The target was an LTD domain-containing protein from an Acidobacteriota bacterium, possibly just one domain of it: MLIVILNIPTHAHHAFGAEFDPNRPILLKGPIVRVEWVNPHTWIHVEVTADDGSKAIWMVEGGTPNTLLRRGLRRDYIQPGTVVVVDGYQSKDRTTRANARDLTFEDGRKFFMGSSGTGAPYDNDRR

The starting binder was a 122-residue nanobody (VHH): QVQLQESGGGLVQAGGSLRLSCAASGNSISNYITGWYRQAPGKEREFVASILTSYVTKYADSVKGRFTISRDNAKNTVYLQMNSLKPEDTAVYYCAVGYSGVYSPNFEPKYWGQGTQVTVSS

Modelled complex:
């Protein structure tokens, strides 16, 4: 019989660095096509159009639903069709996944999307 | 392909203002990061400002608070308003465009204009 003991990481900065690359900062612009308000992370799916007209769906990780709602990110702000700019970091595997720092709307409203204590670049600088 | 033409350069006294324009043709710039670089004699070309939307902009530290980048998508034109000009702002100013739906925050241009001279006298 094999007993697997799961160890919770003792500090959070390795959780970001396990999936996302702090040296690959990116900006993504496009409409939201799907939002998943799930634990432990909210996911925003953004359609990004390249200059040749080709399209890709980027999956953008944010903080927990409760954390984002407490920061004032209302569900009616991030609906399919809303155009946003995502400021964040691409996944280490270079796929179309990102960890979000900021989300900027067309009216200029900006929201900090990140999780604290994950080891992300924005964690210690307060942005 | 995008063609870029700068205008609005010239000679100005220190403390003065200039507005640079960059007219783009060939493609719309509305979904591209666009901006300005400058090059003084004997120096490397350096980043000045970039714009992705009216609310997503970046500036070099040396120009923050003095320069404002803006864009008019209907005219397919990007602008650089330069206030409180200093002699160290003297350079050839280049308009630039980065293609891609995924942008580097440091603005990695793909196409360049020919440049416009800005000279700031003391």
């Amino acid at each position: 019989m094999l007993i697997v003991i799961l160890n919770i990481p003792t500090h959070a900065h390795h959780a970001f660095g396990a999936e996302f690359d702090p040296n690959r900062p990116i900006l993504l612009k496009g409409p939201i096509v799907r939002v998943e308000w799930v634990n432990p992370h909210t996911w925003i799916h953004v359609e990004v159009t390249a200059d040749d007209g080709s399209k890709a769906i980027w999956m953008v990780e944010g903080g927990t639903p409760n954390t984002l709602l407490r920061r004032g990110l209302r569900r009616d702000y991030i609906q399919p069709g809303t155009v946003v700019v995502v400021d964040g970091y691409q996944s280490k595997d270079r796929t179309t996944r990102a960890n979000a720092r900021d989300l900027t709307f067309e009216d200029g409203r900006k929201f900090f999307m990140g999780s604290s204590g994950t080891g992300a670049p924005y964690d210690n600088d307060r942005r | 392909q995008v063609q870029l033409q700068e205008s609005g350069g010239g000679l100005v006294q220190a403390g003065g203002s200039l507005r640079l324009s960059c007219a783009a043709s060939g493609n719309s710039i509305s979904n591209y990061i666009t901006g300005w670089y400058r090059q003084a004699p004997g120096k490397e070309r350096e980043f000045v400002a970039s714009i992705l939307t009216s609310y997503v902009t970046k500036y070099a530290d040396s120009v923050k608070g003095r320069f404002t980048i803006s864009r008019d998508n209907a005219k397919n034109t990007v602008y650089l308003q330069m206030n409180s000009l200093k002699p160290e702002d003297t350079a050839v100013y280049y308009c630039a465009v980065g293609y891609s739906g995924v942008y580097s925050p440091n603005f990695e241009p793909k196409y360049w204009g020919q440049g416009t001279q800005v000279t700031v006298s003391s």

The site on the target comprised strand residues Pro25 to Lys29, Val48 to Ala50, Trp58, Val85, Asp87, Thr104 and Gly108, plus the acidic loop residues Asp51, Asp52, Glu106 and Asp107. Numbering is sequential along each chain, rather than by an antibody scheme. All structures and binding effects here came from computation, not from measurement.

At the start, the nanobody's CDR3 lay along the target's Pro25 to Leu28 and reached Asp51 and Trp58. CDR2 covered the target's Leu27, Lys29, Val85, Thr104 and Glu106 to Gly108, while Asn31 in CDR1 hydrogen-bonded to Lys29.

## Mutant 1: Y55K

Y55K ranked far worse than the starting design. Tyr55 in CDR2 had rested against the target's Glu106, Asp107 and Gly108, and with lysine there the complex could not be modelled reliably. A positive charge looks attractive beside acidic residues, but a flexible chain cannot supply the flat surface of a ring, which may have mattered more. The mutation was dropped.

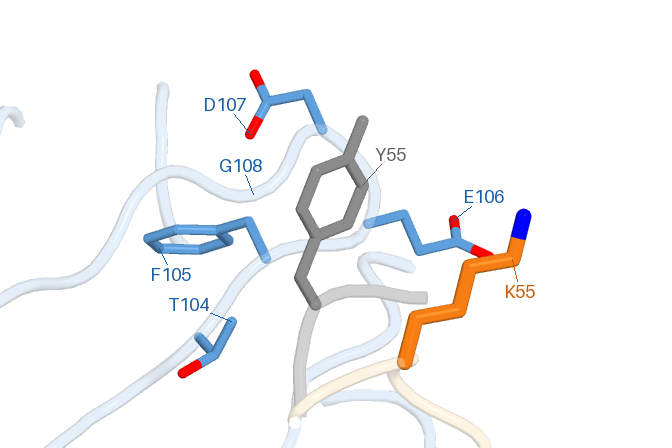
Y55K laid onto the earlier pose near target Thr104 to Gly108, with the old side chain gray, the new one orange and target residues blue. Here and below, any dashes link polar atoms that lie close in one sampled model; the description keeps to bonds found in a majority of the models.

## Mutant 2: I29L + Y103W

I29L + Y103W was expected to be a much stronger binder than the starting design. Position 29 in CDR1 had no consistent target contact as either isoleucine or leucine. In CDR3, Trp103 kept the backbone hydrogen bond and packing that Tyr103 had with the target's Leu27.

The contacts changed elsewhere. The binder's Gly101 gained backbone-to-backbone hydrogen bonds with the target's Lys29 and Thr49, and its Lys58 settled against Leu27. Its Asn31 lost the bond to Lys29, and its Leu52 stopped packing against Lys29 and Val85. The larger indole may have seated CDR3 better along the strand, but neither mutation was tested alone, so the credit stayed shared. Both were carried forward in the best design so far.

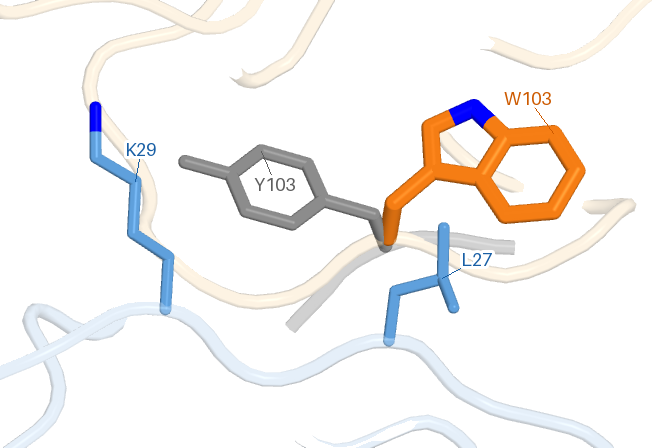
Y103W shown with the target's Leu27 and Lys29.

## Mutant 3: Y55I + S104T

Y55I + S104T was predicted to be very harmful relative to mutant 2. The binder's Tyr55 had covered the target's Asp107 and Gly108, whereas isoleucine reached only Gly108. In CDR3, Ser104 had just grazed the target's Pro25 and Ile26, and threonine now packed against Ile26. The smaller footprint at position 55 was a plausible cause, although the threonine could not be cleared. Neither was kept.

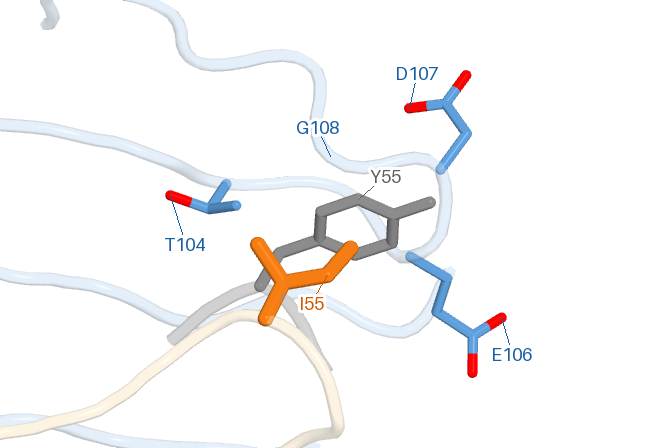
Y55I beside the target's Thr104, Glu106, Asp107 and Gly108.

## Mutant 4: S100L

With S100L, the design ranked far below mutant 2. Ser100 in CDR3 had sat against the target's Asp51 and hydrogen-bonded to it. Leucine, which has no hydroxyl, only brushed Thr49, Ala50 and Asp51. The binder's neighbouring Gly101 also lost its backbone bond to Thr49, while its Leu52 regained packing on Lys29 and Val85. This suggested that a small polar side chain suited the spot beside the carboxylate, so serine stayed.

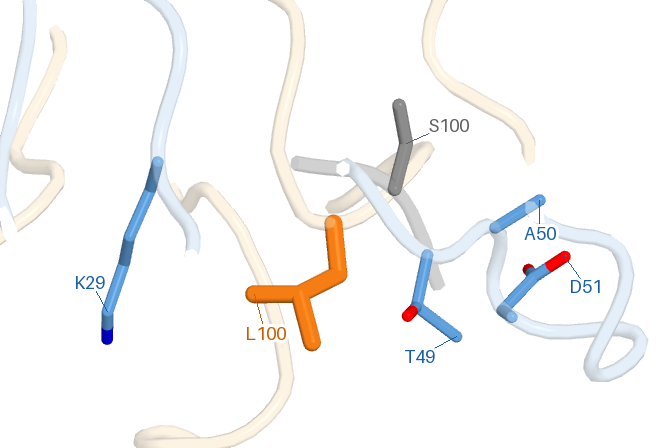
S100L near the target's Lys29, Thr49, Ala50 and Asp51.

## Mutant 5: G101T + W103F

G101T + W103F was expected to bind much more weakly than mutant 2. The binder's Gly101 and Trp103 had made backbone bonds to the target's Lys29, Thr49 and Leu27, and the mutant gave no dependable pose. Glycine allows close approach and backbone angles that a branched threonine resists, while phenylalanine offers Leu27 less surface than tryptophan. Either could have contributed, and both were discarded.

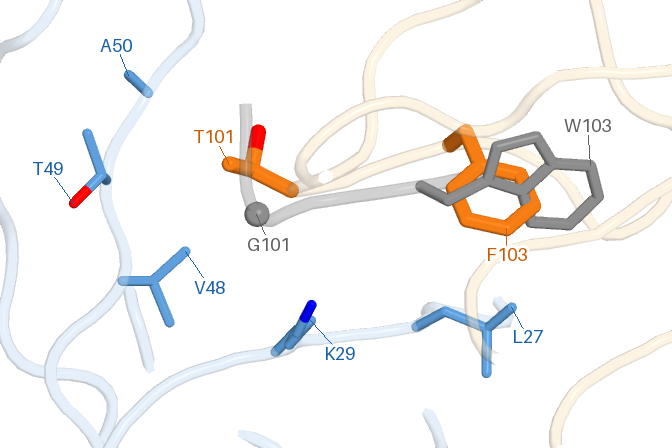
G101T + W103F with the target's Leu27, Lys29 and Val48 to Ala50.

## Mutant 6: S30D

S30D ranked worse than mutant 2 and was not kept. Ser30 in CDR1 had only marginal contact with the target's Lys29, and aspartate did the same without forming a salt bridge. The binder's Gly101 lost its bond to Thr49, and its Leu52 regained packing on Lys29 and Val85. The new charge apparently found no partner, though the local contacts did not explain the shift in CDR3.

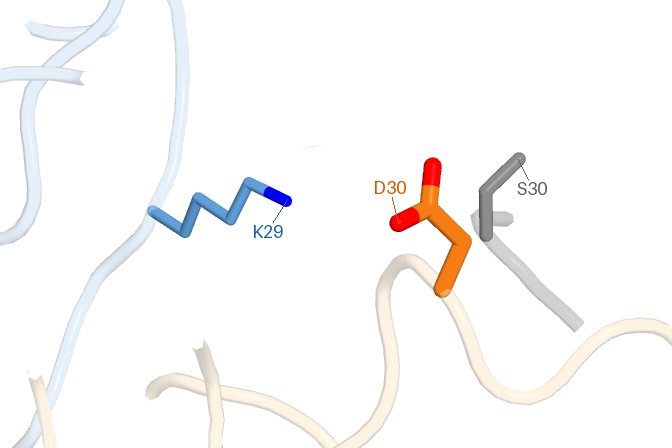
S30D next to the target's Lys29.

## Mutant 7: L52F + Y55D

The CDR2 pair L52F + Y55D was predicted to do great harm compared with mutant 2. Leu52 had packed against the target's Leu27, and Tyr55 against Asp107 and Gly108, but the mutant could not be placed with confidence. Aspartate removed the ring and put a negative charge by an acidic loop, while phenylalanine may have been too bulky. Their effects could not be separated, and neither was retained.

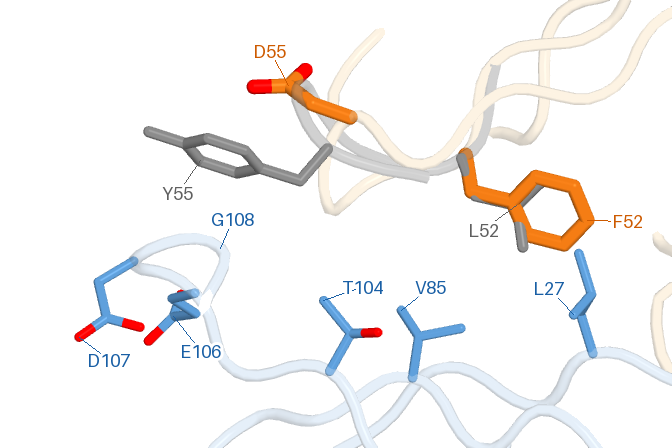
L52F + Y55D laid onto the earlier pose, with the target's Leu27, Val85, Thr104 and Glu106 to Gly108.

## Mutant 8: V102G

V102G made for a far weaker predicted binder than mutant 2. Val102 in CDR3 had nestled against the target's Leu28 and Trp58, and without its side chain no convincing complex emerged. Glycine both removes hydrophobic surface and loosens a loop, so valine probably served as an anchor between the backbone bonds on either side. It stayed in place.

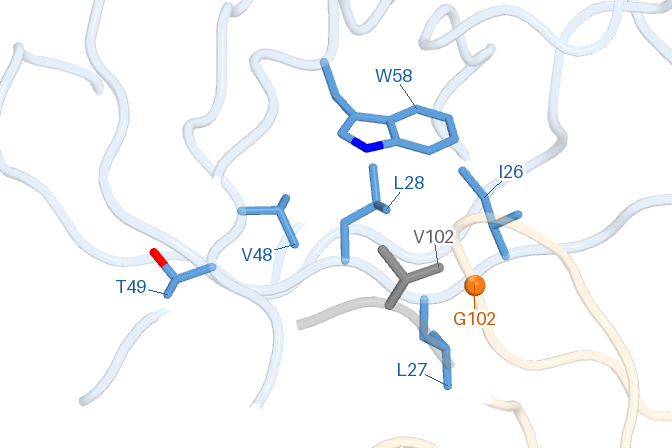
V102G among the target's Ile26 to Leu28, Val48, Thr49 and Trp58.

## Mutant 9: V56I + S100L

V56I + S100L also ranked far worse than mutant 2. The binder's Val56 had contacted the target's Leu27, Val85 and Thr104, and its Ser100 had bonded to Asp51. No trustworthy pose remained to compare. Since S100L had already been very unfavourable alone, this said little about whether isoleucine could fit at position 56. Both were dropped.

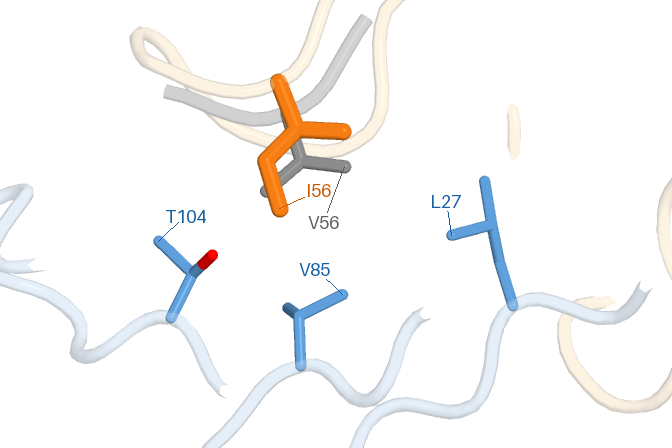
V56I facing the target's Leu27, Val85 and Thr104.

## Mutant 10: T53K + V56T

For T53K + V56T, the prediction was much weaker binding than for mutant 2. In CDR2, Thr53 had leaned on the target's Lys29, and Val56 on Leu27, Val85 and Thr104. The mutant's position on the target was too uncertain to read. Lysine could have repelled Lys29, and threonine, though shaped like valine, brought a hydroxyl to a largely hydrophobic patch. Neither idea was tested separately, and neither mutation was kept.

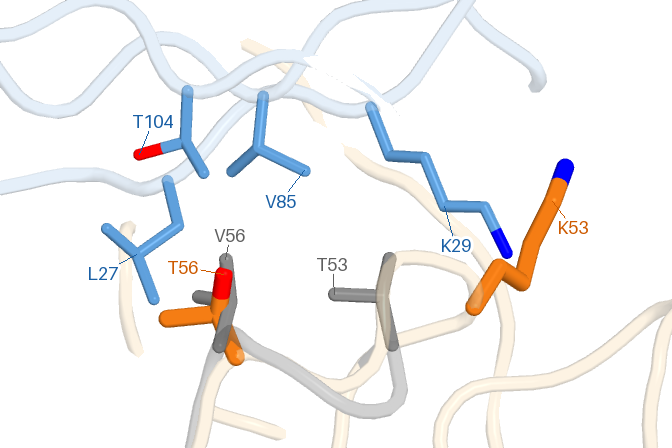
T53K + V56T laid onto the earlier pose near the target's Leu27, Lys29, Val85 and Thr104.

## Mutant 11: S100Y

S100Y fell far below mutant 2 in the ranking. Tyrosine packed against the target's Ala50 but lost the hydrogen bond and packing that serine had with Asp51, while the binder's Leu52 picked up Val85. Together with the leucine result, this suggested that position 100 needed a hydroxyl close to the backbone, which one at the end of a ring could not replace. Serine stayed again.

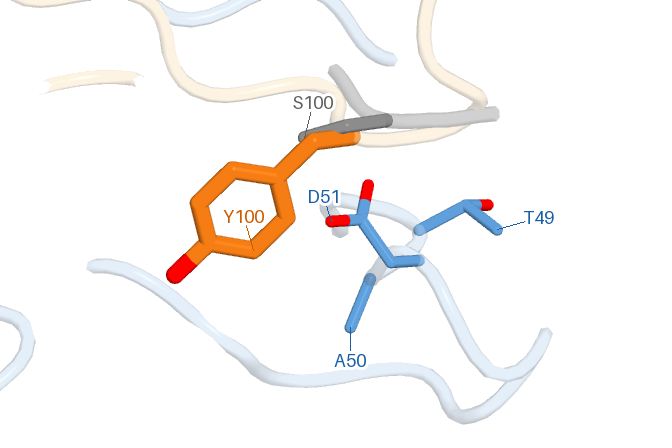
S100Y alongside the target's Thr49, Ala50 and Asp51.

## Mutant 12: E108K

E108K was predicted to be helpful, ranking better than mutant 2. Neither glutamate nor lysine at this CDR3 position touched the target consistently, so direct contacts did not explain the gain. Reversing the charge may have suited a site rich in acidic residues, or altered the loop's preferred shape. The mutation was carried forward, making this the best design so far.

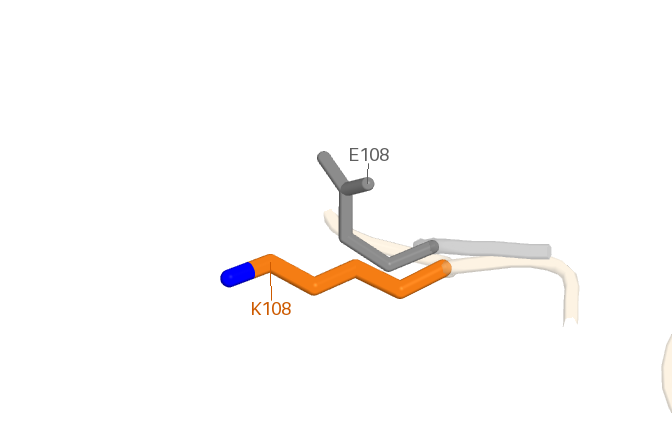
E108K, with no target residue close enough to be drawn.

## Mutant 13: L52W + T53D

L52W + T53D ranked far worse than mutant 12. The binder's Leu52 had packed against the target's Leu27 and made a backbone hydrogen bond to Lys29. Tryptophan lost that bond but spread over Leu27, Leu28, Lys29 and Val85, and Asp53 replaced threonine's packing on Lys29 with a salt bridge.

Meanwhile, in CDR3, Ser100 lost its hold on the target's Asp51, and Val102 came away from Trp58. The new CDR2 contacts seemed to come at the expense of CDR3, though which mutation was responsible was unresolved. Both were dropped.

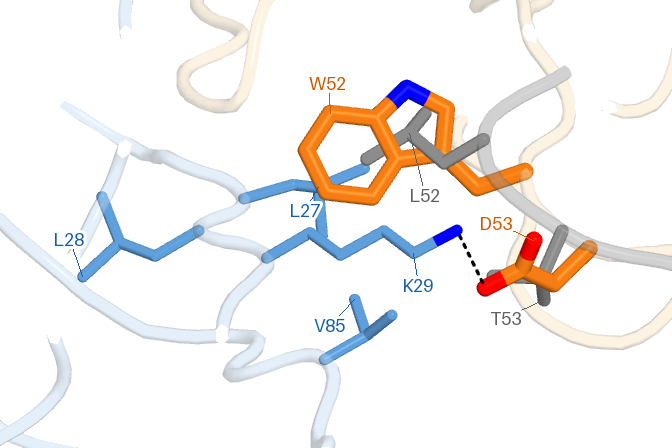
L52W + T53D against the target's Leu27, Leu28, Lys29 and Val85.

## Mutant 14: Y55F + Y99D

Y55F + Y99D was expected to be a far weaker binder than mutant 12. The binder's Phe55 preserved tyrosine's packing on the target's Asp107 and Gly108. In CDR3, Tyr99 had only skimmed Thr49, Ala50 and Asp51, and aspartate now placed a like charge close to Asp51. The binder's Leu52 gained contact with Val85, and its Ser100 with Ala50. Repulsion was the more obvious suspect, but a role for the missing Tyr55 hydroxyl could not be excluded. Neither mutation was kept.

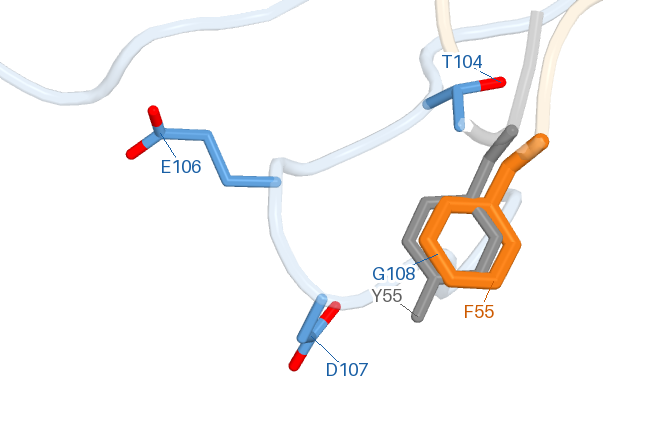
Y55F by the target's Thr104 and Glu106 to Gly108.

## Mutant 15: S30L + V56A

Compared with mutant 12, S30L + V56A was predicted to be very harmful. The binder's Ser30 had made a backbone hydrogen bond to the target's Lys29, and its Val56 had packed against Val85 and Thr104. The mutant had no reliable binding pose. Alanine may have left that patch underfilled, or leucine may have disturbed CDR1. Both were discarded.

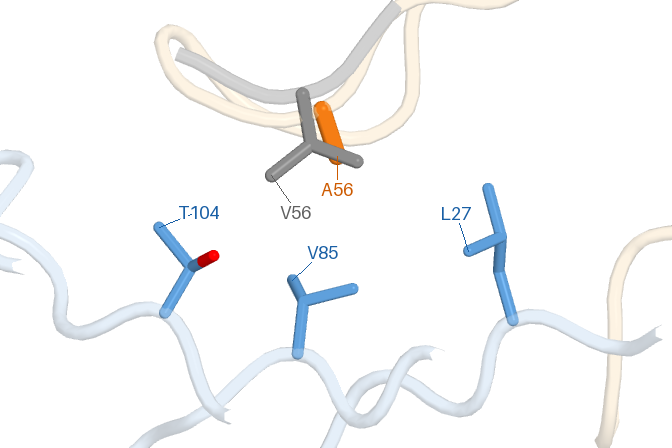
V56A laid onto the earlier pose near the target's Leu27, Val85 and Thr104.

## The final design and what the target wants

The best design overall was mutant 12, carrying I29L + Y103W + E108K: QVQLQESGGGLVQAGGSLRLSCAASGNSLSNYITGWYRQAPGKEREFVASILTSYVTKYADSVKGRFTISRDNAKNTVYLQMNSLKPEDTAVYYCAVGYSGVWSPNFKPKYWGQGTQVTVSS

It ranked far better than the start, with moderate confidence in the modelled interface. Alongside the contacts already described, the binder's Lys58 formed a salt bridge with the target's Asp87, its Pro105 packed against Pro25, and its Lys110 hydrogen-bonded to the backbone of Asp51.

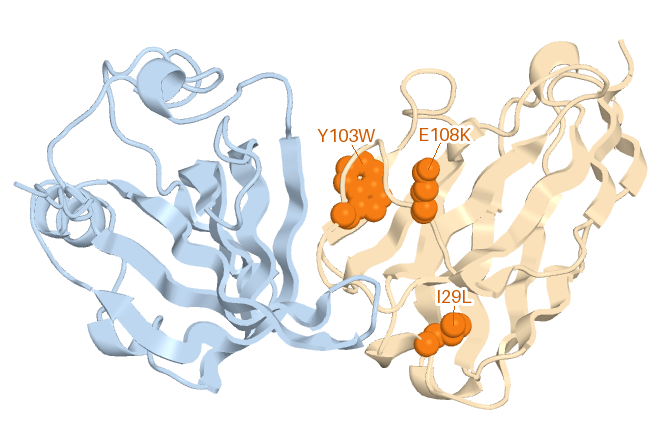
The whole final complex, with the target pale blue, the binder pale orange and side chains that differ from the start as orange spheres.

The predictions favoured a CDR3 held closely against the target's backbone at Leu27, Lys29 and Thr49. That meant a small hydroxyl side chain at binder position 100 for Asp51, glycine at 101, a hydrophobic valine at 102 for Leu28 and Trp58, and a large aromatic at 103 over Leu27. Single mutations supported positions 100 and 102, whereas 101 and 103 were only changed in combinations. Lysine was preferred over glutamate at binder position 108, despite making no steady contact.

In CDR2, the predictions favoured keeping the Tyr55 ring over the target's Asp107 and Gly108. With less direct evidence, they also favoured the modestly sized Leu52, Thr53 and Val56 against Leu27, Lys29, Val85 and Thr104. They argued against bulk at binder position 100, stripping the side chain from 102, lysine at 55, aspartate at 30 and probably negative charge near the target's Asp51. Extra CDR2 contacts, even a salt bridge, did not pay when CDR3 lost its grip.